Student: A tryptophan, flanked by a phenylalanine and a histidine, stands out in this site on very short patch repair endonuclease, a bacterial DNA repair enzyme. How does our minibinder meet it?

The target is: MLDTFSPEKRSEIMRRVRSENTRPEILIGSLLHRLGFRFRKHRNDLPGKPDFVFPKHRAALFVHGCFWHRHSNCPHADTPASRQEYWLPKFTRTVERDRKNQEELKDMGWNVILAWECELRDLERLLNRLKRSILREYDNTAQIECAVLMAAEKKKGFRKG

The starting binder is: MSEAELRELISIMVEVFQERGLTEEEAVNRMLFLLPQFGVKVPTDEDLSLVMEIYEEAVEERQ

Here is the predicted structure of the unmutated complex.
Amino acid sequence: MLDTFSPEKRSEIMRRVRSENTRPEILIGSLLHRLGFRFRKHRNDLPGKPDFVFPKHRAALFVHGCFWHRHSNCPHADTPASRQEYWLPKFTRTVERDRKNQEELKDMGWNVILAWECELRDLERLLNRLKRSILREYDNTAQIECAVLMAAEKKKGFRKG
Amino acid sequence: MSEAELRELISIMVEVFQERGLTEEEAVNRMLFLLPQFGVKVPTDEDLSLVMEIYEEAVEERQ
């Protein structure tokens, strides 16, 4: 197995695998920095160790791989057909950990934002969404609609809406 | 790419990931991100199952 590639090809592959520039979080961080955002990376003192922390906006951004974090309706998050007794417990543990960390962050007053690795296929769309989420500067219509829906649910409170 | 080449590619990735102390979660995510950059698409359940089988074998060989 190890002799399929020439030594030169193997060395090239090793170099490419070791490259920091192929990591999704490195790419996203570079783009966010060019957009003028100030952030800290890999804060160990926050639940889940978010990839980026924006103290000014009190936002925490996770860059999630679709497979392990079970991105809904994503081809890269399909469940392997074999060895499901091995994979399903691992997926469940990851999803439960994500939920707990994100809930804890929200309880601490952090705005939790997710970037999925499959979204790197359209960087402009991804960055526009991340910018709006971090800044919380748009979509007053959505906030108004949410308030209206909450009022409607309160009016129907007999059912615990 | 041949299955033999895919196996060696994934073995190299596992070697680097273990050198860096990546968790299994981090390693699988990074592998799936890197594979397309080497021309390996993972578009279907069957292709993903093969890739994960090869990954698991590479990890076991290094334990």

Tutor: Every structure and outcome here is a computed prediction, untested by experiment. Binder helix 2 lies against that tryptophan, target W68, and its neighbor F67. Helix 1 follows the target from T4 to R18, and helix 3 meets the target loop from D78 to R83.

Student: What does L48→G + S49→H do in helix 3?

Tutor: Predicted binding is about the same, so the start remains the running best. Glycine gives up leucine's contact with target F67, while histidine rests against target P80, A81 and S82 and adds hydrogen bonds to S82. Loss and gain may cancel.

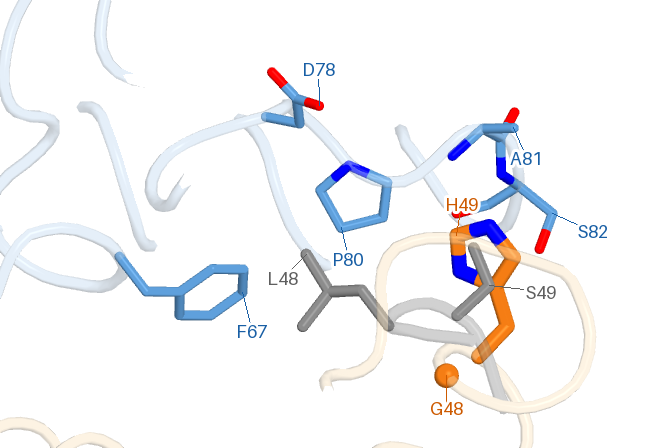
S49→H + L48→G beside target F67, D78, P80, A81 and S82, with old side chains gray, new ones orange and target residues blue. The close-ups each come from a single predicted structure, whose polar contacts are dashed; the discussion ignores those that don't recur across predictions.

Student: And L9→M + E24→M?

Tutor: That is expected to bind much like the start, and isn't kept. In helix 1, M9 meets target F5 and I13, which leucine only grazes. In helix 2, M24 loses glutamate's contact with target W68, hydrogen bond to Y86 and salt bridge to K90, perhaps offsetting the added packing.

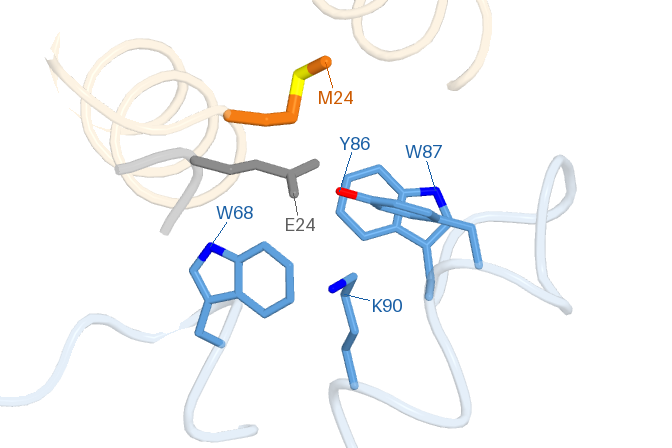
E24→M with target W68, Y86, W87 and K90.

Student: How about R30→K + F33→A + E56→K?

Tutor: It is predicted to bind far more weakly. In the start, binder R30 hydrogen-bonds to target T22, binder F33 covers target T22, P24 and L120, and binder E56 pairs with target R83. Removing the ring plausibly hurts, but the variant can't be placed reliably, and no change is isolated.

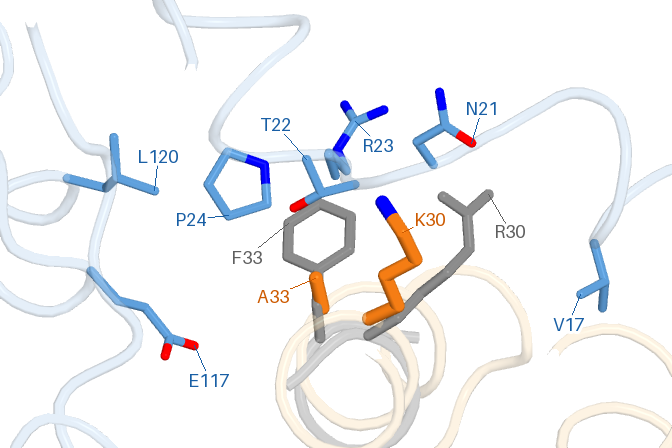
R30→K + F33→A near target T22, R23, P24 and L120.

Student: What about K41→E, in the loop before helix 3?

Tutor: Expected binding holds level, and the start stays. Neither side chain keeps in touch with the target, which may be why reversing the charge matters little.

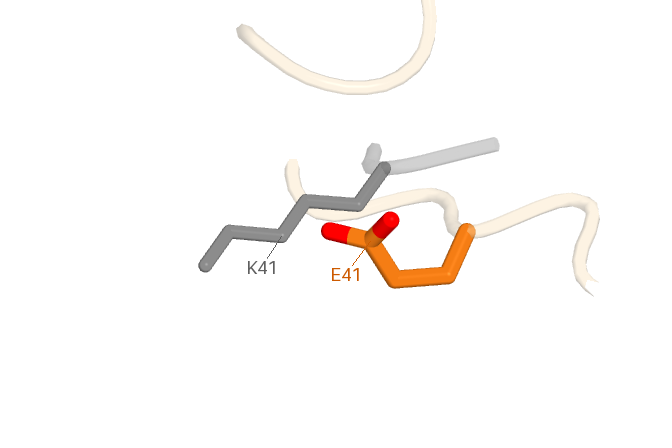
K41→E, with no target residue near enough to draw.

Student: And E24→K + R30→W in helix 2?

Tutor: A much weaker binder is expected. Its placement is uncertain, so I can only infer why: lysine puts a positive charge where glutamate pairs with target K90, and tryptophan may be too bulky for arginine's place by target T22 and R23.

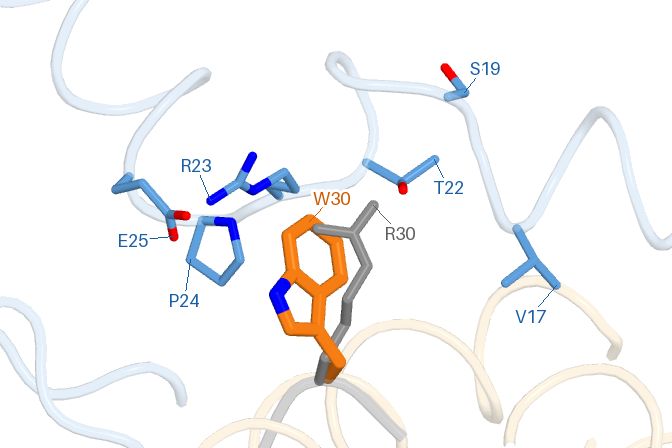
R30→W laid onto the earlier design's pose, near target T22, R23 and P24.

Student: What follows from V28→M + F33→W + F38→Y?

Tutor: Little difference in predicted binding, so the start stands. Binder M28 keeps target F67 and W68 and reaches W87. Binder W33 trades target P24 and L120 for E117 and a hydrogen bond to T22's backbone, while binder Y38 loses target V17. Helix 2 seems to tolerate these larger side chains together.

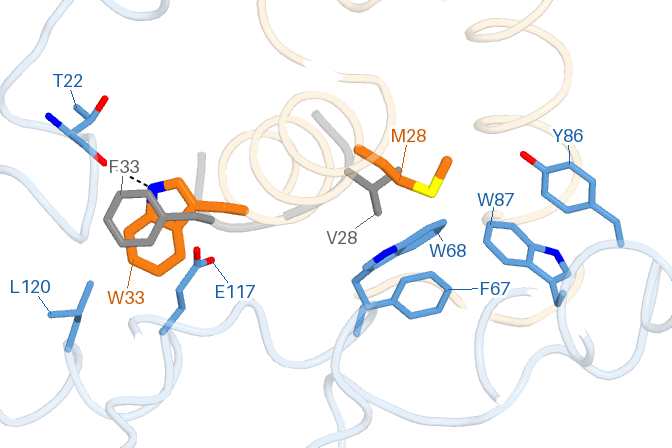
F33→W + V28→M among target T22, F67, W68, W87 and E117.

Student: And L9→S + V28→M + N29→T?

Tutor: This variant is predicted to bind far more weakly, and has no dependable placement. M28 is tolerated in the previous step, so suspicion falls on the others. Serine removes a hydrophobic side chain from helix 1, and branched threonine may fit poorly where asparagine meets target G65 and W68.

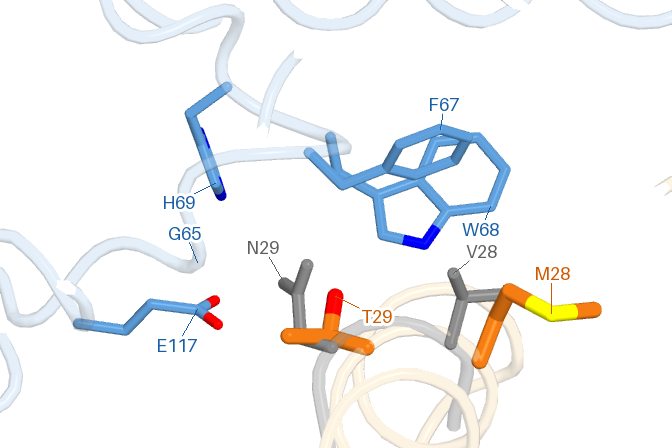
N29→T + V28→M by target G65, F67, W68, H69 and E117.

Student: What does Q37→S do, late in helix 2?

Tutor: It is predicted to bind more tightly and becomes the running best. The position's backbone hydrogen bond to target R16 persists, and binder V28 loses contact with target W68. A smaller side chain may fit more easily, but the contacts don't explain the gain.

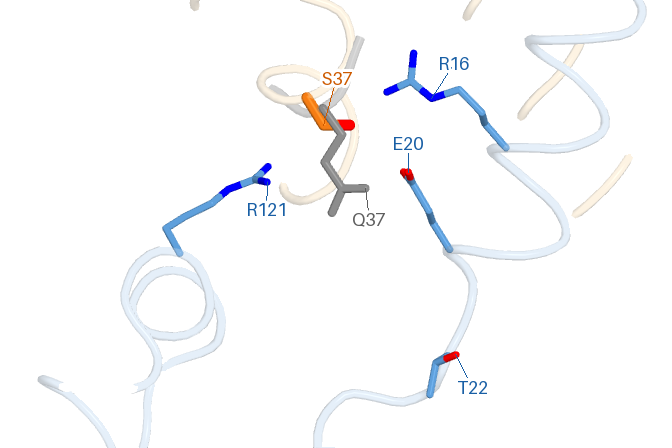
Q37→S with target R16, E20, T22 and R121.

Student: On that background, what about E5→Q + I12→L + F33→S?

Tutor: We'd expect a weaker binder. In helix 1, Q5 loses target T4 and L12 adds target R10. Binder F33, here lying against target E117, L120 and R121, gives way to a serine that holds none of them. The missing ring is the likeliest cause, though it isn't isolated.

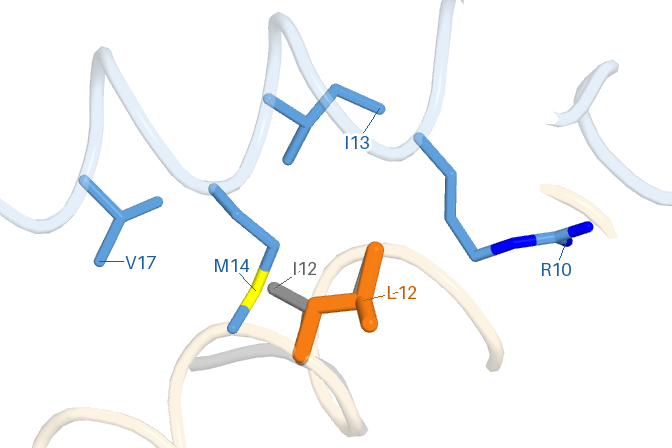
I12→L among target R10, I13, M14 and V17.

Student: And V16→W + E26→Q + L48→V?

Tutor: Weaker binding is predicted. Binder W16 reaches target M14 and N21, but binder E19 and R20 lose their polar bonds to target R18. Binder Q26 gives up a salt bridge to target R23, and the shorter V48 loses target T79. The added bulk apparently doesn't repay those losses.

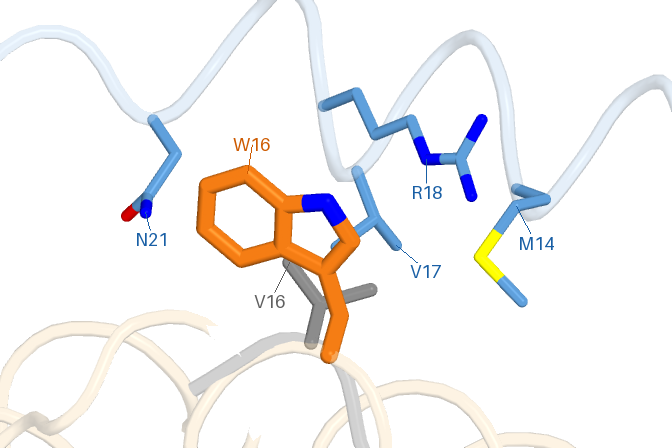
V16→W beside target M14, V17, R18 and N21.

Student: How does S37→G + D45→S fare?

Tutor: It is expected to be a stronger binder, and both changes carry forward. Glycine keeps the backbone bond to target R16. In helix 3, serine removes a negative charge beside target D78, and its backbone hydrogen-bonds to target D78 and A81. Relieved repulsion is a reasonable explanation, though glycine may contribute. Meanwhile, binder E24 loses its bonds to target Y86 and K90.

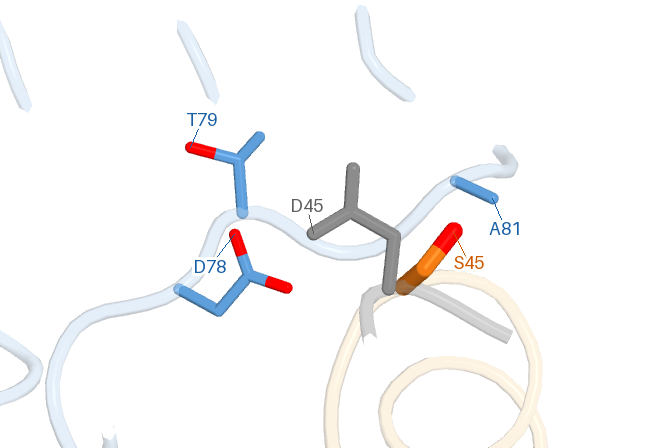
D45→S next to target D78, T79 and A81.

Student: What about R30→L alone?

Tutor: The design is predicted to bind more weakly. In the running best, arginine hydrogen-bonds to target N21, touches P24 and forms a salt bridge with E117. Leucine only brushes target R23, suggesting this spot prefers a long polar side chain.

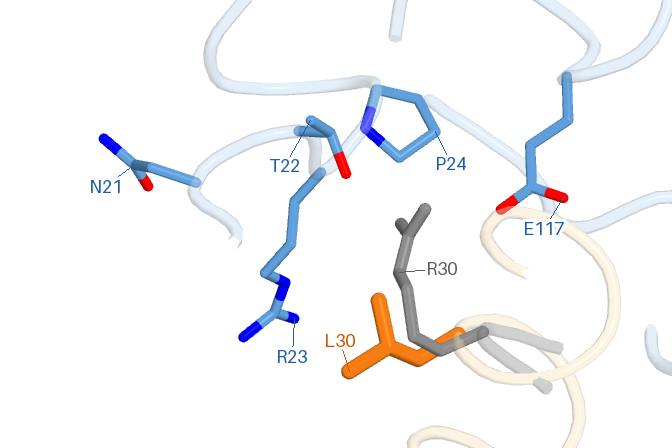
R30→L near target N21, R23, P24 and E117.

Student: And L48→D?

Tutor: That is expected to be a far weaker binder. Leucine nestles against target F67, D78, T79 and P80. Aspartate keeps only P80 and adds a hydrogen bond to target A81's backbone, while neighboring helix 3 contacts disappear. Since glycine is tolerated here alongside S49→H, a charge near target F67 and acidic D78 probably costs more than lost bulk.

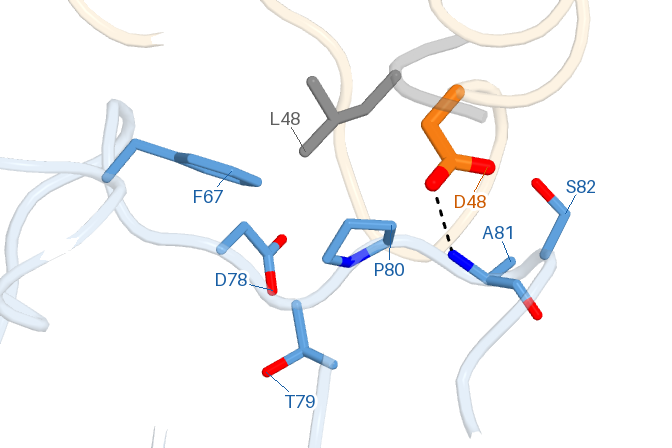
L48→D among target F67, D78, T79, P80 and A81.

Student: What happens with K41→E + E53→D + E56→M?

Tutor: Tighter binding is predicted, making this the running best. Binder D53 hydrogen-bonds to target S82 and pairs with R83, where the longer glutamate has no lasting partner. Binder M56 exchanges a salt bridge for packing against target R83, Y86 and W87, whose aromatic rings suit methionine. Binder E41 stays off the target and is neutral alone, so the helix 3 pair probably accounts for the gain.

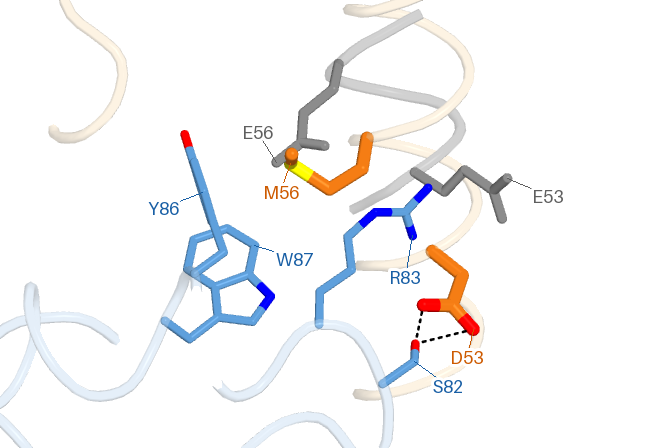
E56→M + E53→D with target S82, R83, Y86 and W87.

Student: And L32→R + D53→K?

Tutor: It is predicted to bind much more weakly. Binder K53 loses aspartate's bonds to target S82 and R83, and may be repelled by that arginine. In helix 2, R32 keeps leucine's contacts with target F67 and H76 and adds hydrogen bonds to H76, but burying its charge could be costly. Either change may be responsible.

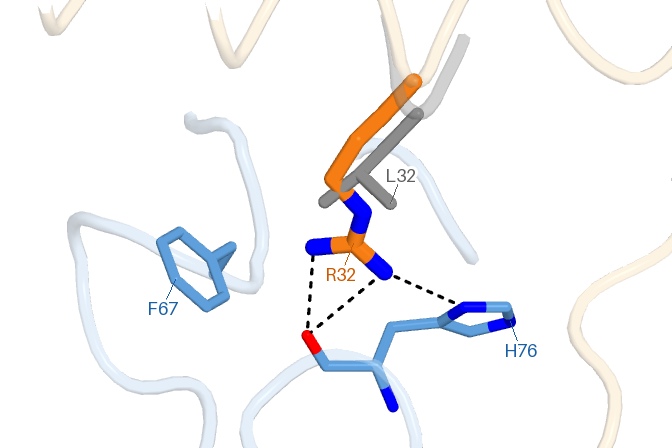
L32→R against target F67 and H76.

Student: How about E5→Q + V42→I?

Tutor: Predicted affinity hardly moves, and neither is kept. Binder Q5 shifts from target T4 to D3 while retaining F5. In the binder's loop, isoleucine meets target H76 as valine does, a conservative swap.

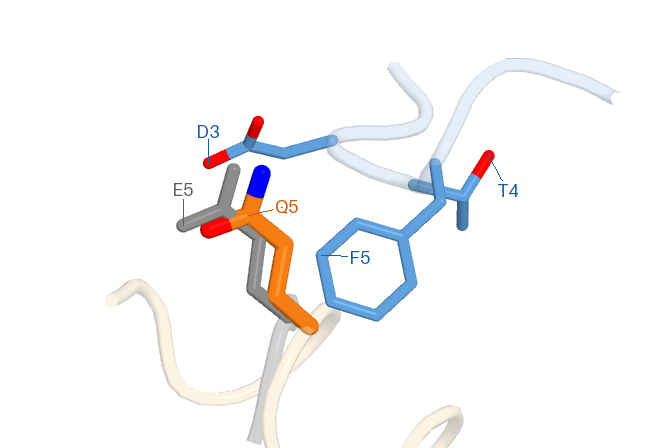
E5→Q by target D3, T4 and F5.

Student: And E3→K + T44→S?

Tutor: Binding is expected to be comparable, so the running best stands. Binder position 3 has no regular target partner with either charge, and loop position 44 only skims target P75 and D78 before and after.

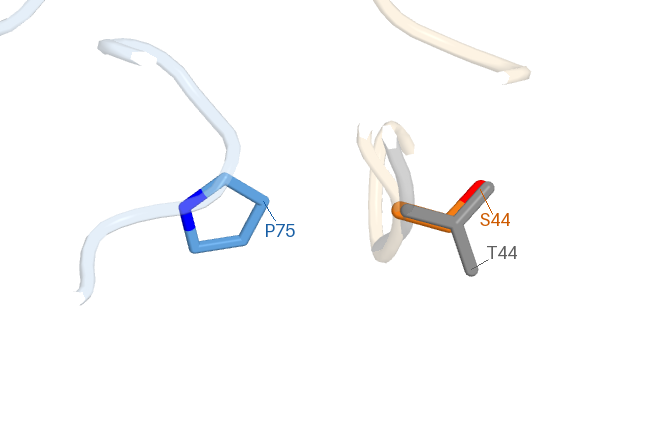
T44→S near target P75.

Student: What of A4→I + E8→K + E19→N, all in helix 1?

Tutor: The prediction is for similar binding, and they aren't carried forward. Binder I4 stays clear of the target, while K8 and N19 give up salt bridges to target R10 and R18. New packing by binder L9, I12 and V16, against target I13, F5 and M14 respectively, may compensate.

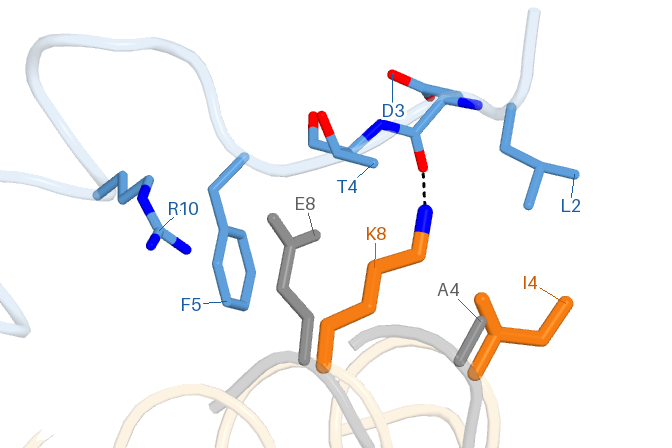
E8→K + A4→I with target D3, T4, F5 and R10.

Student: And T44→S by itself?

Tutor: Expected binding is essentially unchanged. Both residues make only glancing contact with target P75 and D78, so threonine's extra methyl group seems dispensable.

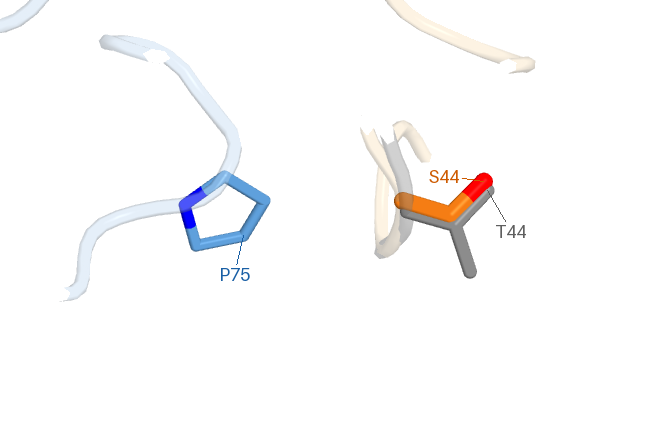
T44→S beside target P75.

Student: Which design comes out best overall?

Tutor: The one carrying Q37→G + K41→E + D45→S + E53→D + E56→M, which is predicted to bind far more tightly than the start, with a confidently modelled interface.

Its sequence is: MSEAELRELISIMVEVFQERGLTEEEAVNRMLFLLPGFGVEVPTSEDLSLVMDIYMEAVEERQ

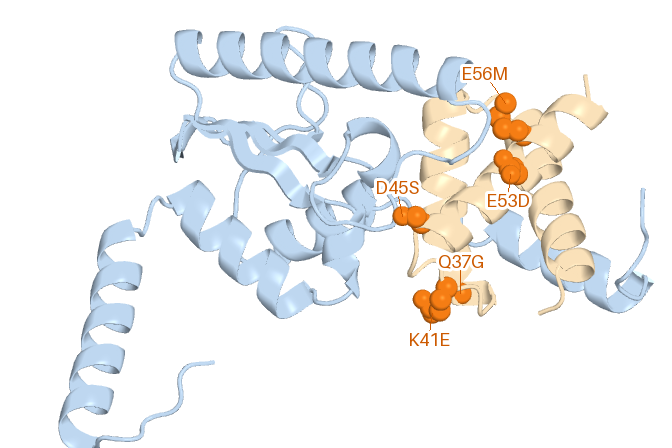
The whole final complex, with the target pale blue, the binder pale orange and side chains that differ from the start as orange spheres.

Student: So what does this target want from a binder?

Tutor: The predictions favor hydrophobic side chains along all three helices. Binder I12, M13, V16 and F38 cover the target helix around I13 and V17. Binder V28, L32, L48 and M52 surround target F67, and an aromatic ring at binder position 33 suits the patch near target P24 and L120.

Around that core, they favor a small residue at binder position 37 and arginine at 30. In helix 3, they favor neutral serine at 45 beside target D78, and aspartate at 53 together with methionine at 56, facing target R83, Y86 and W87. The salt bridges from binder E8, E19 and E24 appear negotiable when other contacts are gained.

The clearest things to avoid are aspartate at binder position 48 and leucine at 30. With less certainty, because the changes come in groups, the predictions also argue against a small side chain at 33 and positive charges at 24, 32 or 53.